Interviewer: The target is the DNA/RNA-binding protein Alba from a Candidatus Bathyarchaeota archaeon.

Target sequence: MGSQLDTIKVGKKEVWAYVTACITSFNSGCKELTIRARGDAISKAVDVVNSLERSFLKKIDIKDIKISSDELEDGDKKIWKSAIEIRIAIS

Starting nanobody: QVQLVESGGGLVRTGGSLRLSCAASGSISSNTFFKWYRQAPGLQREWIATIFPGGFTYYASSVEGRFTGSRENEETVYLYLNNLEPEDTAVYYCEVTDFITGESYWGQGTQVTVSS

Folding the sequences together gives this model.
């Protein structure tokens, strides 16, 4: 896992938790964030971006979307999970 | 069908405090935020605060430090108005929005009047 200060990793929390994290970062002066998710959380990451558009007063601009396949280890076996990165900015 | 009812408005002196309430009449989803707005006579409606399910709140700069939002449960939020000034005189409205679907409902408003 990287140590990027402008990256929100979407996991098992509710959508609103990630939305409020984004708002907090933007209100602290951050201009751009990356929303990252794997597997089943990919749909939630899209919900986070769309919900942020509904809840934040500033316009959200989607700058980039990248998809990938991450290799992970689960005990003694390797698995692959689809991944997404959504780069967003306020204008 | 969800209806919102604001309450707690009234007449108060400069420097005074009020607590406004906004309550939904029916069940609403956990995927909702509440917003508080106000509208003074002859002016456009002004956003003042947004309150999320976990109680996280953010504010317009015009009221930050004086107003505090809180969320009691999924159906009820408060707005604490402190150090009130005549310029805070307005009808205060709440709105609830489902942030997944975008569905929203408004209350009818509650009058706050701040006298010198």
């Amino acid at each position: 896992m990287g140590s990027q200060l402008d990256t929100i990793k979407v996991g098992k929390k509710e959508v609103w938790a990630y939305v409020t994290a984004c708002i907090t970062s933007f209100n602290s002066g951050c201009k751009e964030l990356t929303i990252r998710a794997r597997g089943d959380a990919i749909s939630k990451a899209v919900d986070v971006v769309n919900s942020l558009e509904r809840s934040f007063l500033k316009k959200i601009d989607i700058k980039d979307i990248k998809i990938s396949s991450d290799e992970l280890e689960d005990g003694d076996k390797k698995i692959w999970k689809s991944a997404i990165e959504i780069r967003i900015a306020i204008s | 069908q969800v209806q919102l009812v604001e309450s707690g408005g009234g007449l108060v002196r400069t420097g005074g405090s009020l607590r406004l309430s906004c309550a939904a009449s029916g069940s609403i989803s956990s995927n909702t935020f509440f917003k508080w707005y106000r509208q003074a006579p002859g002016l456009q409606r002004e956003w003042i605060a947004t309150i999320f399910p976990g109680g996280f709140t953010y504010y317009a700069s015009s009221v930050e430090g004086r107003f505090t939002g809180s969320r009691e449960n999924e159906e009820t939020v408060y707005l604490y108005l402190n150090n009130l000034e005549p310029e805070d005189t307005a009808v205060y409205y709440c709105e609830v929005t489902d942030f997944i679907t975008g569905e929203s409902y408004w209350g009818q408003g509650t009058q706050v009047t701040v006298s010198s």

All structures and binding changes here are computed predictions, not experimental observations.

Numbering each chain sequentially, what happens in the first round, with P53S and G55D in the nanobody's CDR2?

Designer: Predicted affinity falls, so the starting design remains the current lead. Its Pro53 rests against the target's Trp16, while its Gly55 makes no steady contact. The variant cannot be placed reliably on the target, and either edit could be responsible.

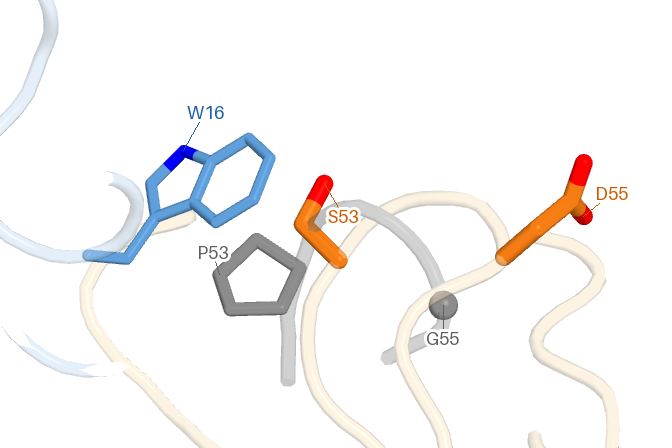
P53S and G55D near Trp16, with old side chains in gray, new ones in orange and target residues in blue. Here and below, any dashes link polar atoms that lie close in one sampled model; the discussion ignores those that don't recur across predictions.

Interviewer: What about F56L in CDR2 with F99W in CDR3?

Designer: The pair is predicted to be harmful. The nanobody's Phe56 lies against the target's Thr20 and Ile23. Its Phe99 meets the target's Val15, Trp16 and Ser51, with a backbone hydrogen bond to that serine. Shrinking one side chain and enlarging the other leaves the binding arrangement uncertain, and this round cannot separate the effects.

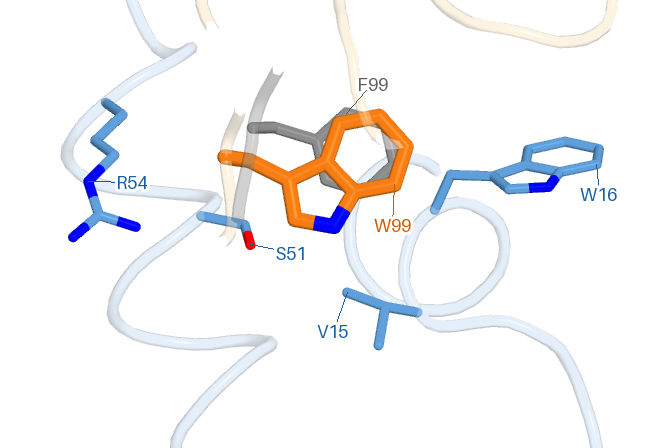
F99W with the target's Val15, Trp16, Ser51 and Arg54.

Interviewer: And F52N, in CDR2?

Designer: Predicted affinity falls. The Phe52 ring covers the target's Val19, Thr20, Ile23 and Ser55, a largely nonpolar helical patch. With asparagine, no dependable complex emerges. A small polar amide is probably a poor cover for that surface.

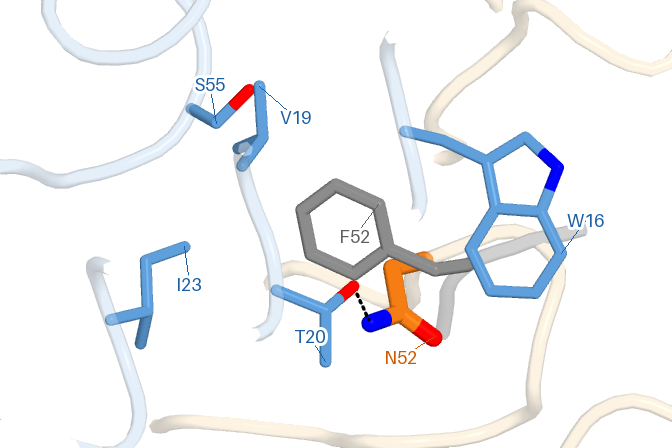
F52N with the target's Trp16, Val19, Thr20, Ile23 and Ser55.

Interviewer: How does F33E in CDR1 fare alongside G54I in CDR2?

Designer: Together they are predicted to be harmful. The nanobody's Phe33 sits against the target's Arg54 and Ser55, and its Gly54 just grazes the target's Trp16. Glutamate might seem a natural partner for arginine, but the variant has no convincing placement. Losing the ring or crowding the loop could each explain that.

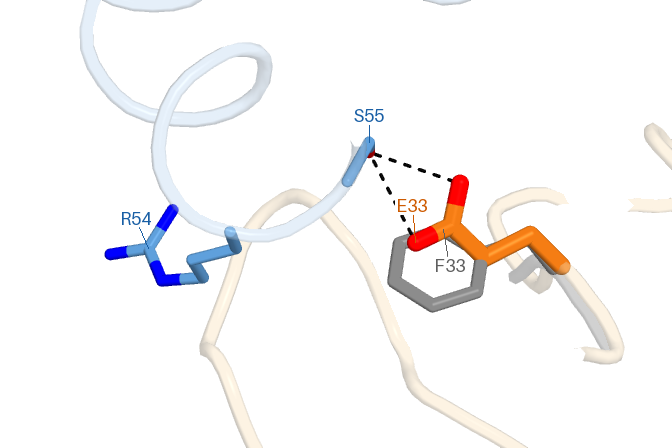
F33E beside the target's Arg54 and Ser55.

Interviewer: What does F52I do?

Designer: It lowers predicted affinity, and the binding geometry becomes unclear. Isoleucine keeps the position hydrophobic, so that property alone seems insufficient. Taken with asparagine, this suggests that the target's patch from Val19 to Ser55 needs the reach and flat face of the ring.

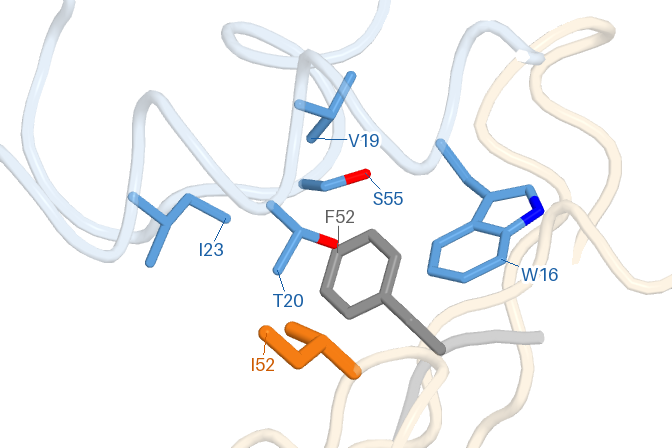
F52I with the target's Trp16, Val19, Thr20, Ile23 and Ser55.

Interviewer: How about I100S and G102L, both in CDR3?

Designer: Predicted affinity rises, and this variant becomes the current lead. Ile100 leans on the target's Val15 and Asp47, whereas serine only brushes them. Gly102 skims the target's Arg54, whereas leucine settles against its Ser51. The nanobody's Asn31 also gains a hydrogen bond to the target's Trp16 backbone, and Phe99 reaches the target's Val19 while losing its backbone bond to Ser51. A polar group may suit the aspartate's surroundings, and leucine may bury more surface, but neither edit can take the credit alone.

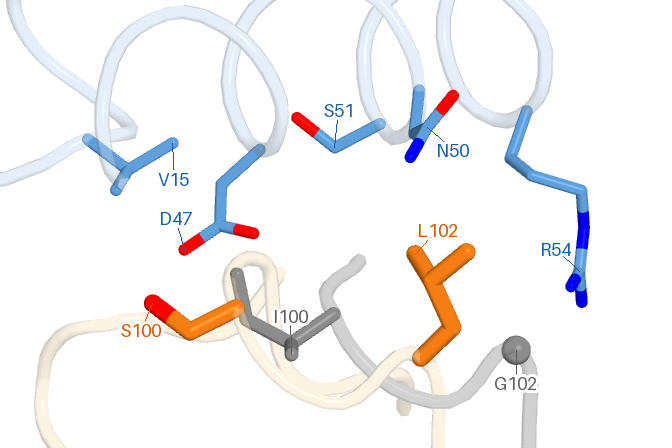
I100S and G102L with the target's Val15, Asp47, Asn50, Ser51 and Arg54.

Interviewer: On that design, what comes of F99L with S100D?

Designer: Predicted affinity falls sharply, with no trustworthy fit to the target. Leucine offers less surface than Phe99 to the target's Val15, Trp16, Val19 and Ser51. Replacing Ser100 with aspartate also puts a negative charge near the target's Asp47. Either or both could be costly.

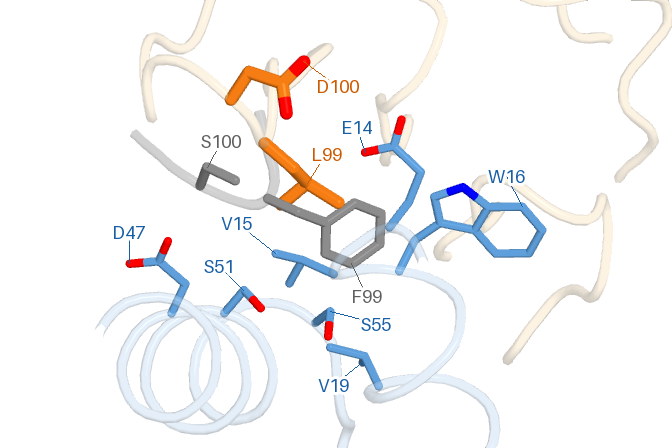
F99L and S100D, laid onto the earlier design's pose, near the target's Val15, Trp16, Val19, Asp47 and Ser51.

Interviewer: And F99W by itself?

Designer: That is predicted to be very harmful. Phe99 nestles among the target's Val15, Trp16, Val19 and Ser51, but the tryptophan variant cannot be positioned with confidence. Since both residues are aromatic, the likely problem is that the double ring is too large for the space.

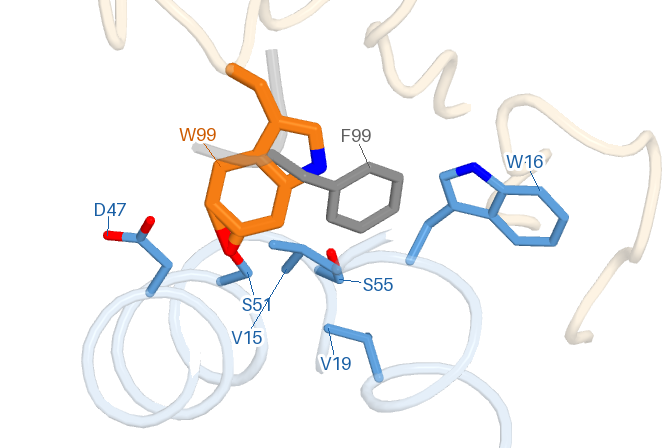
F99W with the target's Val15, Trp16, Val19, Asp47, Ser51 and Ser55.

Interviewer: What happens with T97Y, in CDR3?

Designer: There is a large fall in predicted affinity. Thr97 makes only glancing contact with the target's Arg54, yet tyrosine leaves no reliable complex. A lightly contacting position need not have spare room, and the ring may crowd the arginine or distort the loop.

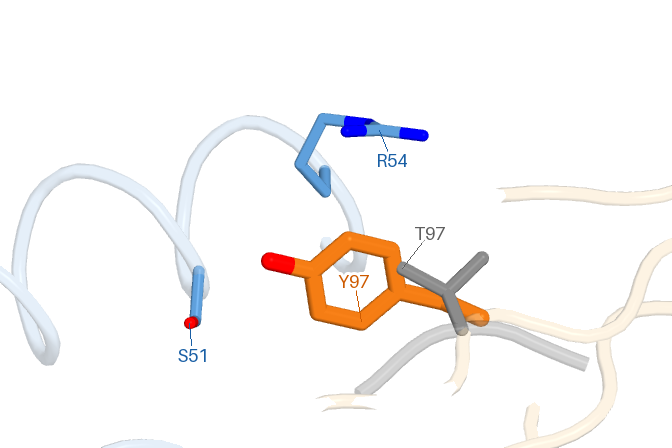
T97Y near the target's Ser51 and Arg54.

Interviewer: What about F33Y?

Designer: It is predicted to be harmful. Phe33 contacts the target's Arg54 and Ser55, while tyrosine keeps only Ser55. Phe99 regains its backbone hydrogen bond to the target's Ser51, apparently without making up the loss. The added hydroxyl may shift the ring away from the arginine.

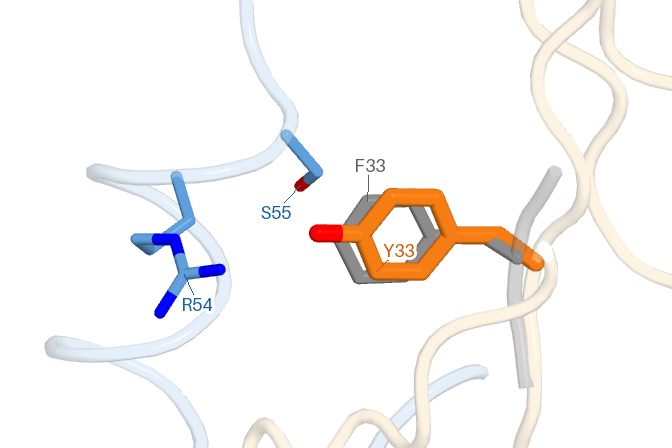
F33Y beside the target's Arg54 and Ser55.

Interviewer: And P53G?

Designer: This edit is predicted to be helpful and joins I100S and G102L in the current lead. Glycine gives up most of proline's contact with the target's Trp16, but the neighboring Phe52 now meets that tryptophan, and Ser100 forms a hydrogen bond with the target's Asp47. Asn31 loses its bond to the Trp16 backbone, and the nanobody's Phe56 leaves the target's Ile23. A more flexible loop may let the interface settle better overall.

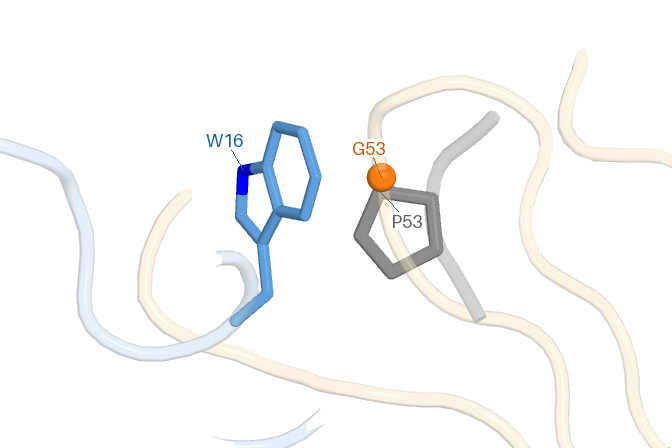
P53G beside the target's Trp16.

Interviewer: How does S100T compare with that design?

Designer: It is predicted to be harmless, with no clear gain, so serine stays. Threonine keeps the hydrogen bond to the target's Asp47 and adds some close contact with it. The shared hydroxyl seems to be the useful feature.

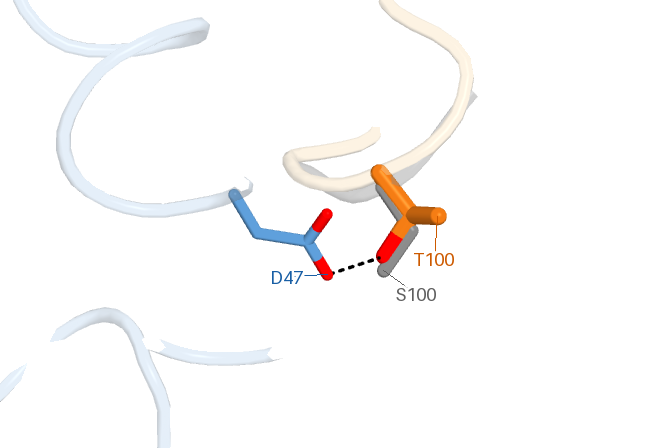
S100T beside the target's Asp47.

Interviewer: What does E95R do, at the base of CDR3?

Designer: Predicted affinity falls steeply. Glu95 forms a salt bridge with the target's Arg54, whereas arginine makes no lasting target contact. The nanobody's Ser104 also loses its hydrogen bond to Arg54. Reversing the charge probably repels the target's arginine and unsettles the contacts around it.

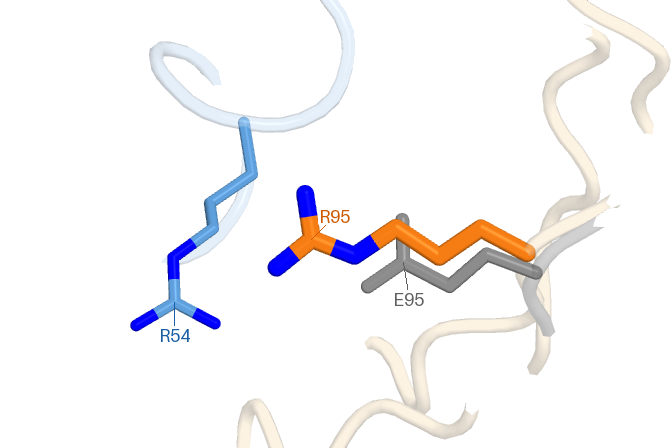
E95R near the target's Arg54.

Interviewer: And T97D?

Designer: The edit is predicted to be harmful. Like threonine, aspartate only grazes the target's Arg54, and it forms no salt bridge. The backbones of the nanobody's Asp98 and Phe99 gain hydrogen bonds to Arg54, but Ser104 loses its own, and Leu102 comes away from the target's Ser51. The rearrangement seems to cost more than it provides.

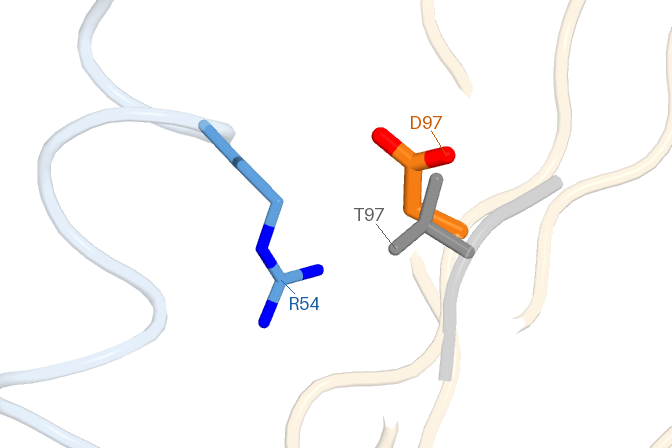
T97D near the target's Arg54.

Interviewer: What about T50S, in CDR2?

Designer: Predicted affinity holds about steady, and the current lead keeps threonine. Thr50 hydrogen bonds to the backbone of the target's Ser55, which serine merely brushes. Phe52 also loses contact with the target's Trp16 and Val19. The contacts don't explain why these losses cost so little.

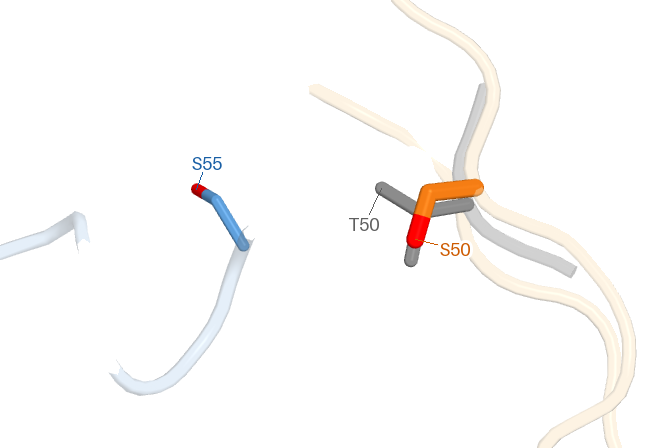
T50S beside the target's Ser55.

Interviewer: How does F33Q fare?

Designer: It is predicted to be very harmful. Glutamine replaces the ring lying against the target's Arg54 and Ser55 with a flexible polar chain, and no credible arrangement results. Alongside the tyrosine and glutamate variants, this suggests that the spot prefers a plain nonpolar ring.

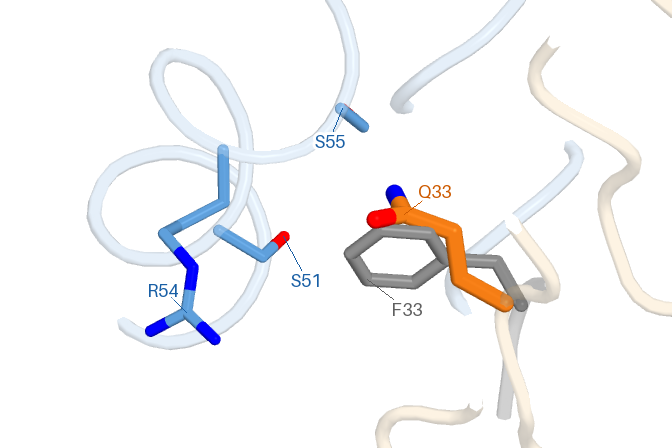
F33Q, laid onto the earlier design's pose, with the target's Ser51, Arg54 and Ser55.

Interviewer: And F99R?

Designer: Predicted affinity falls a long way, and the variant's placement is uncertain. Arginine would bring a charge into the mostly hydrophobic space that Phe99 fills among the target's Val15, Trp16, Val19 and Ser51. Given the leucine and tryptophan variants, both size and chemistry appear to matter here.

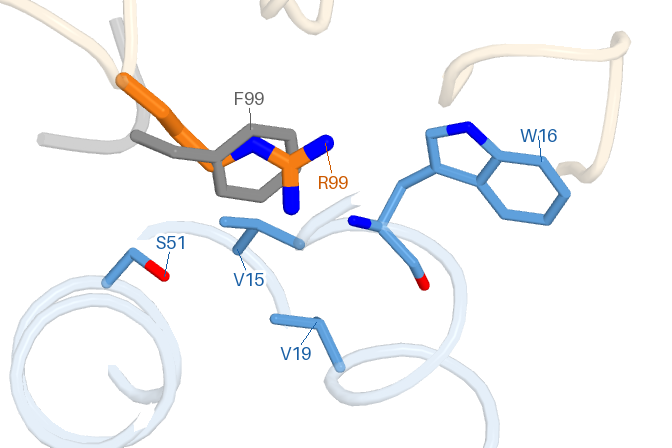
F99R, laid onto the earlier design's pose, with the target's Val15, Trp16, Val19 and Ser51.

Interviewer: What comes of T32N in CDR1 with Y58M in CDR2?

Designer: The combination is predicted to be strongly harmful. Thr32 has no steady target contact, while Tyr58 rests against the target's Ile23. The variant gives no dependable complex. Methionine may cover the isoleucine less well, but asparagine could also alter CDR1, so the cause stays open.

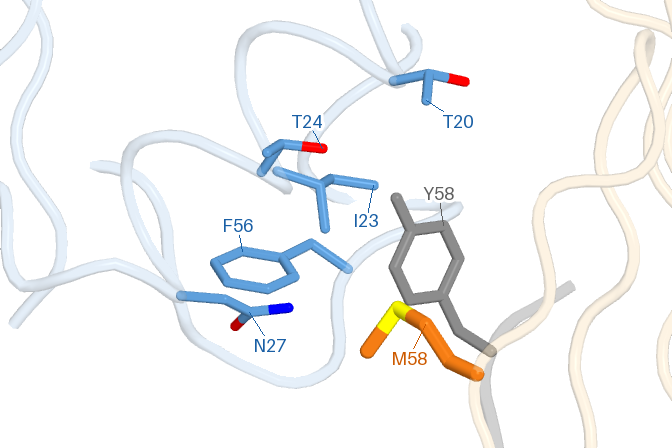
Y58M with the target's Thr20, Ile23, Thr24, Asn27 and Phe56.

Interviewer: Which design is best overall?

Designer: The one carrying P53G, I100S and G102L. Its predicted affinity is far above that of the start, though the modelled interface is only moderately confident.

Final nanobody: QVQLVESGGGLVRTGGSLRLSCAASGSISSNTFFKWYRQAPGLQREWIATIFGGGFTYYASSVEGRFTGSRENEETVYLYLNNLEPEDTAVYYCEVTDFSTLESYWGQGTQVTVSS

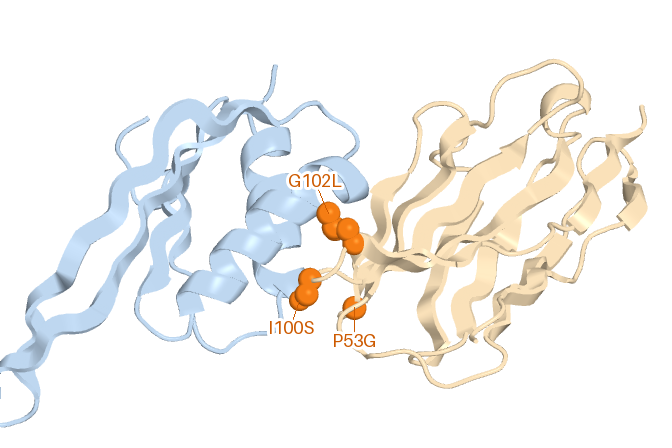
The whole final complex, with the target pale blue, the nanobody pale orange and side chains that differ from the start as orange spheres.

Interviewer: What does this target want from a binder?

Designer: The predictions favor aromatic cover for its helical face. The nanobody's Phe52 spans the target's Trp16, Val19, Thr20, Ile23 and Ser55, Phe99 fits among Val15, Trp16, Val19 and Ser51, and Phe33 lies against Arg54 and Ser55. Every variant replacing one of these three rings has lower predicted affinity. At the edge, the nanobody's Phe56, Tyr58 and Trp47 meet the target's Thr20, Ile23 and Leu57 respectively, though their individual worth is untested.

The predictions also favor well-placed polar partners: an acid at nanobody position 95 for the target's Arg54, supported by a hydrogen bond from Ser104, and a small hydroxyl at 100 for the target's Asp47. Glycine is favored over proline at nanobody position 53, and leucine at 102 is favored at least in combination with Ser100. Position 50 tolerates serine or threonine.

They argue against a positive charge at nanobody position 95 or 99, a larger ring at 33 or 99, smaller or polar replacements for the three central phenylalanines, and bulk or an acid at 97.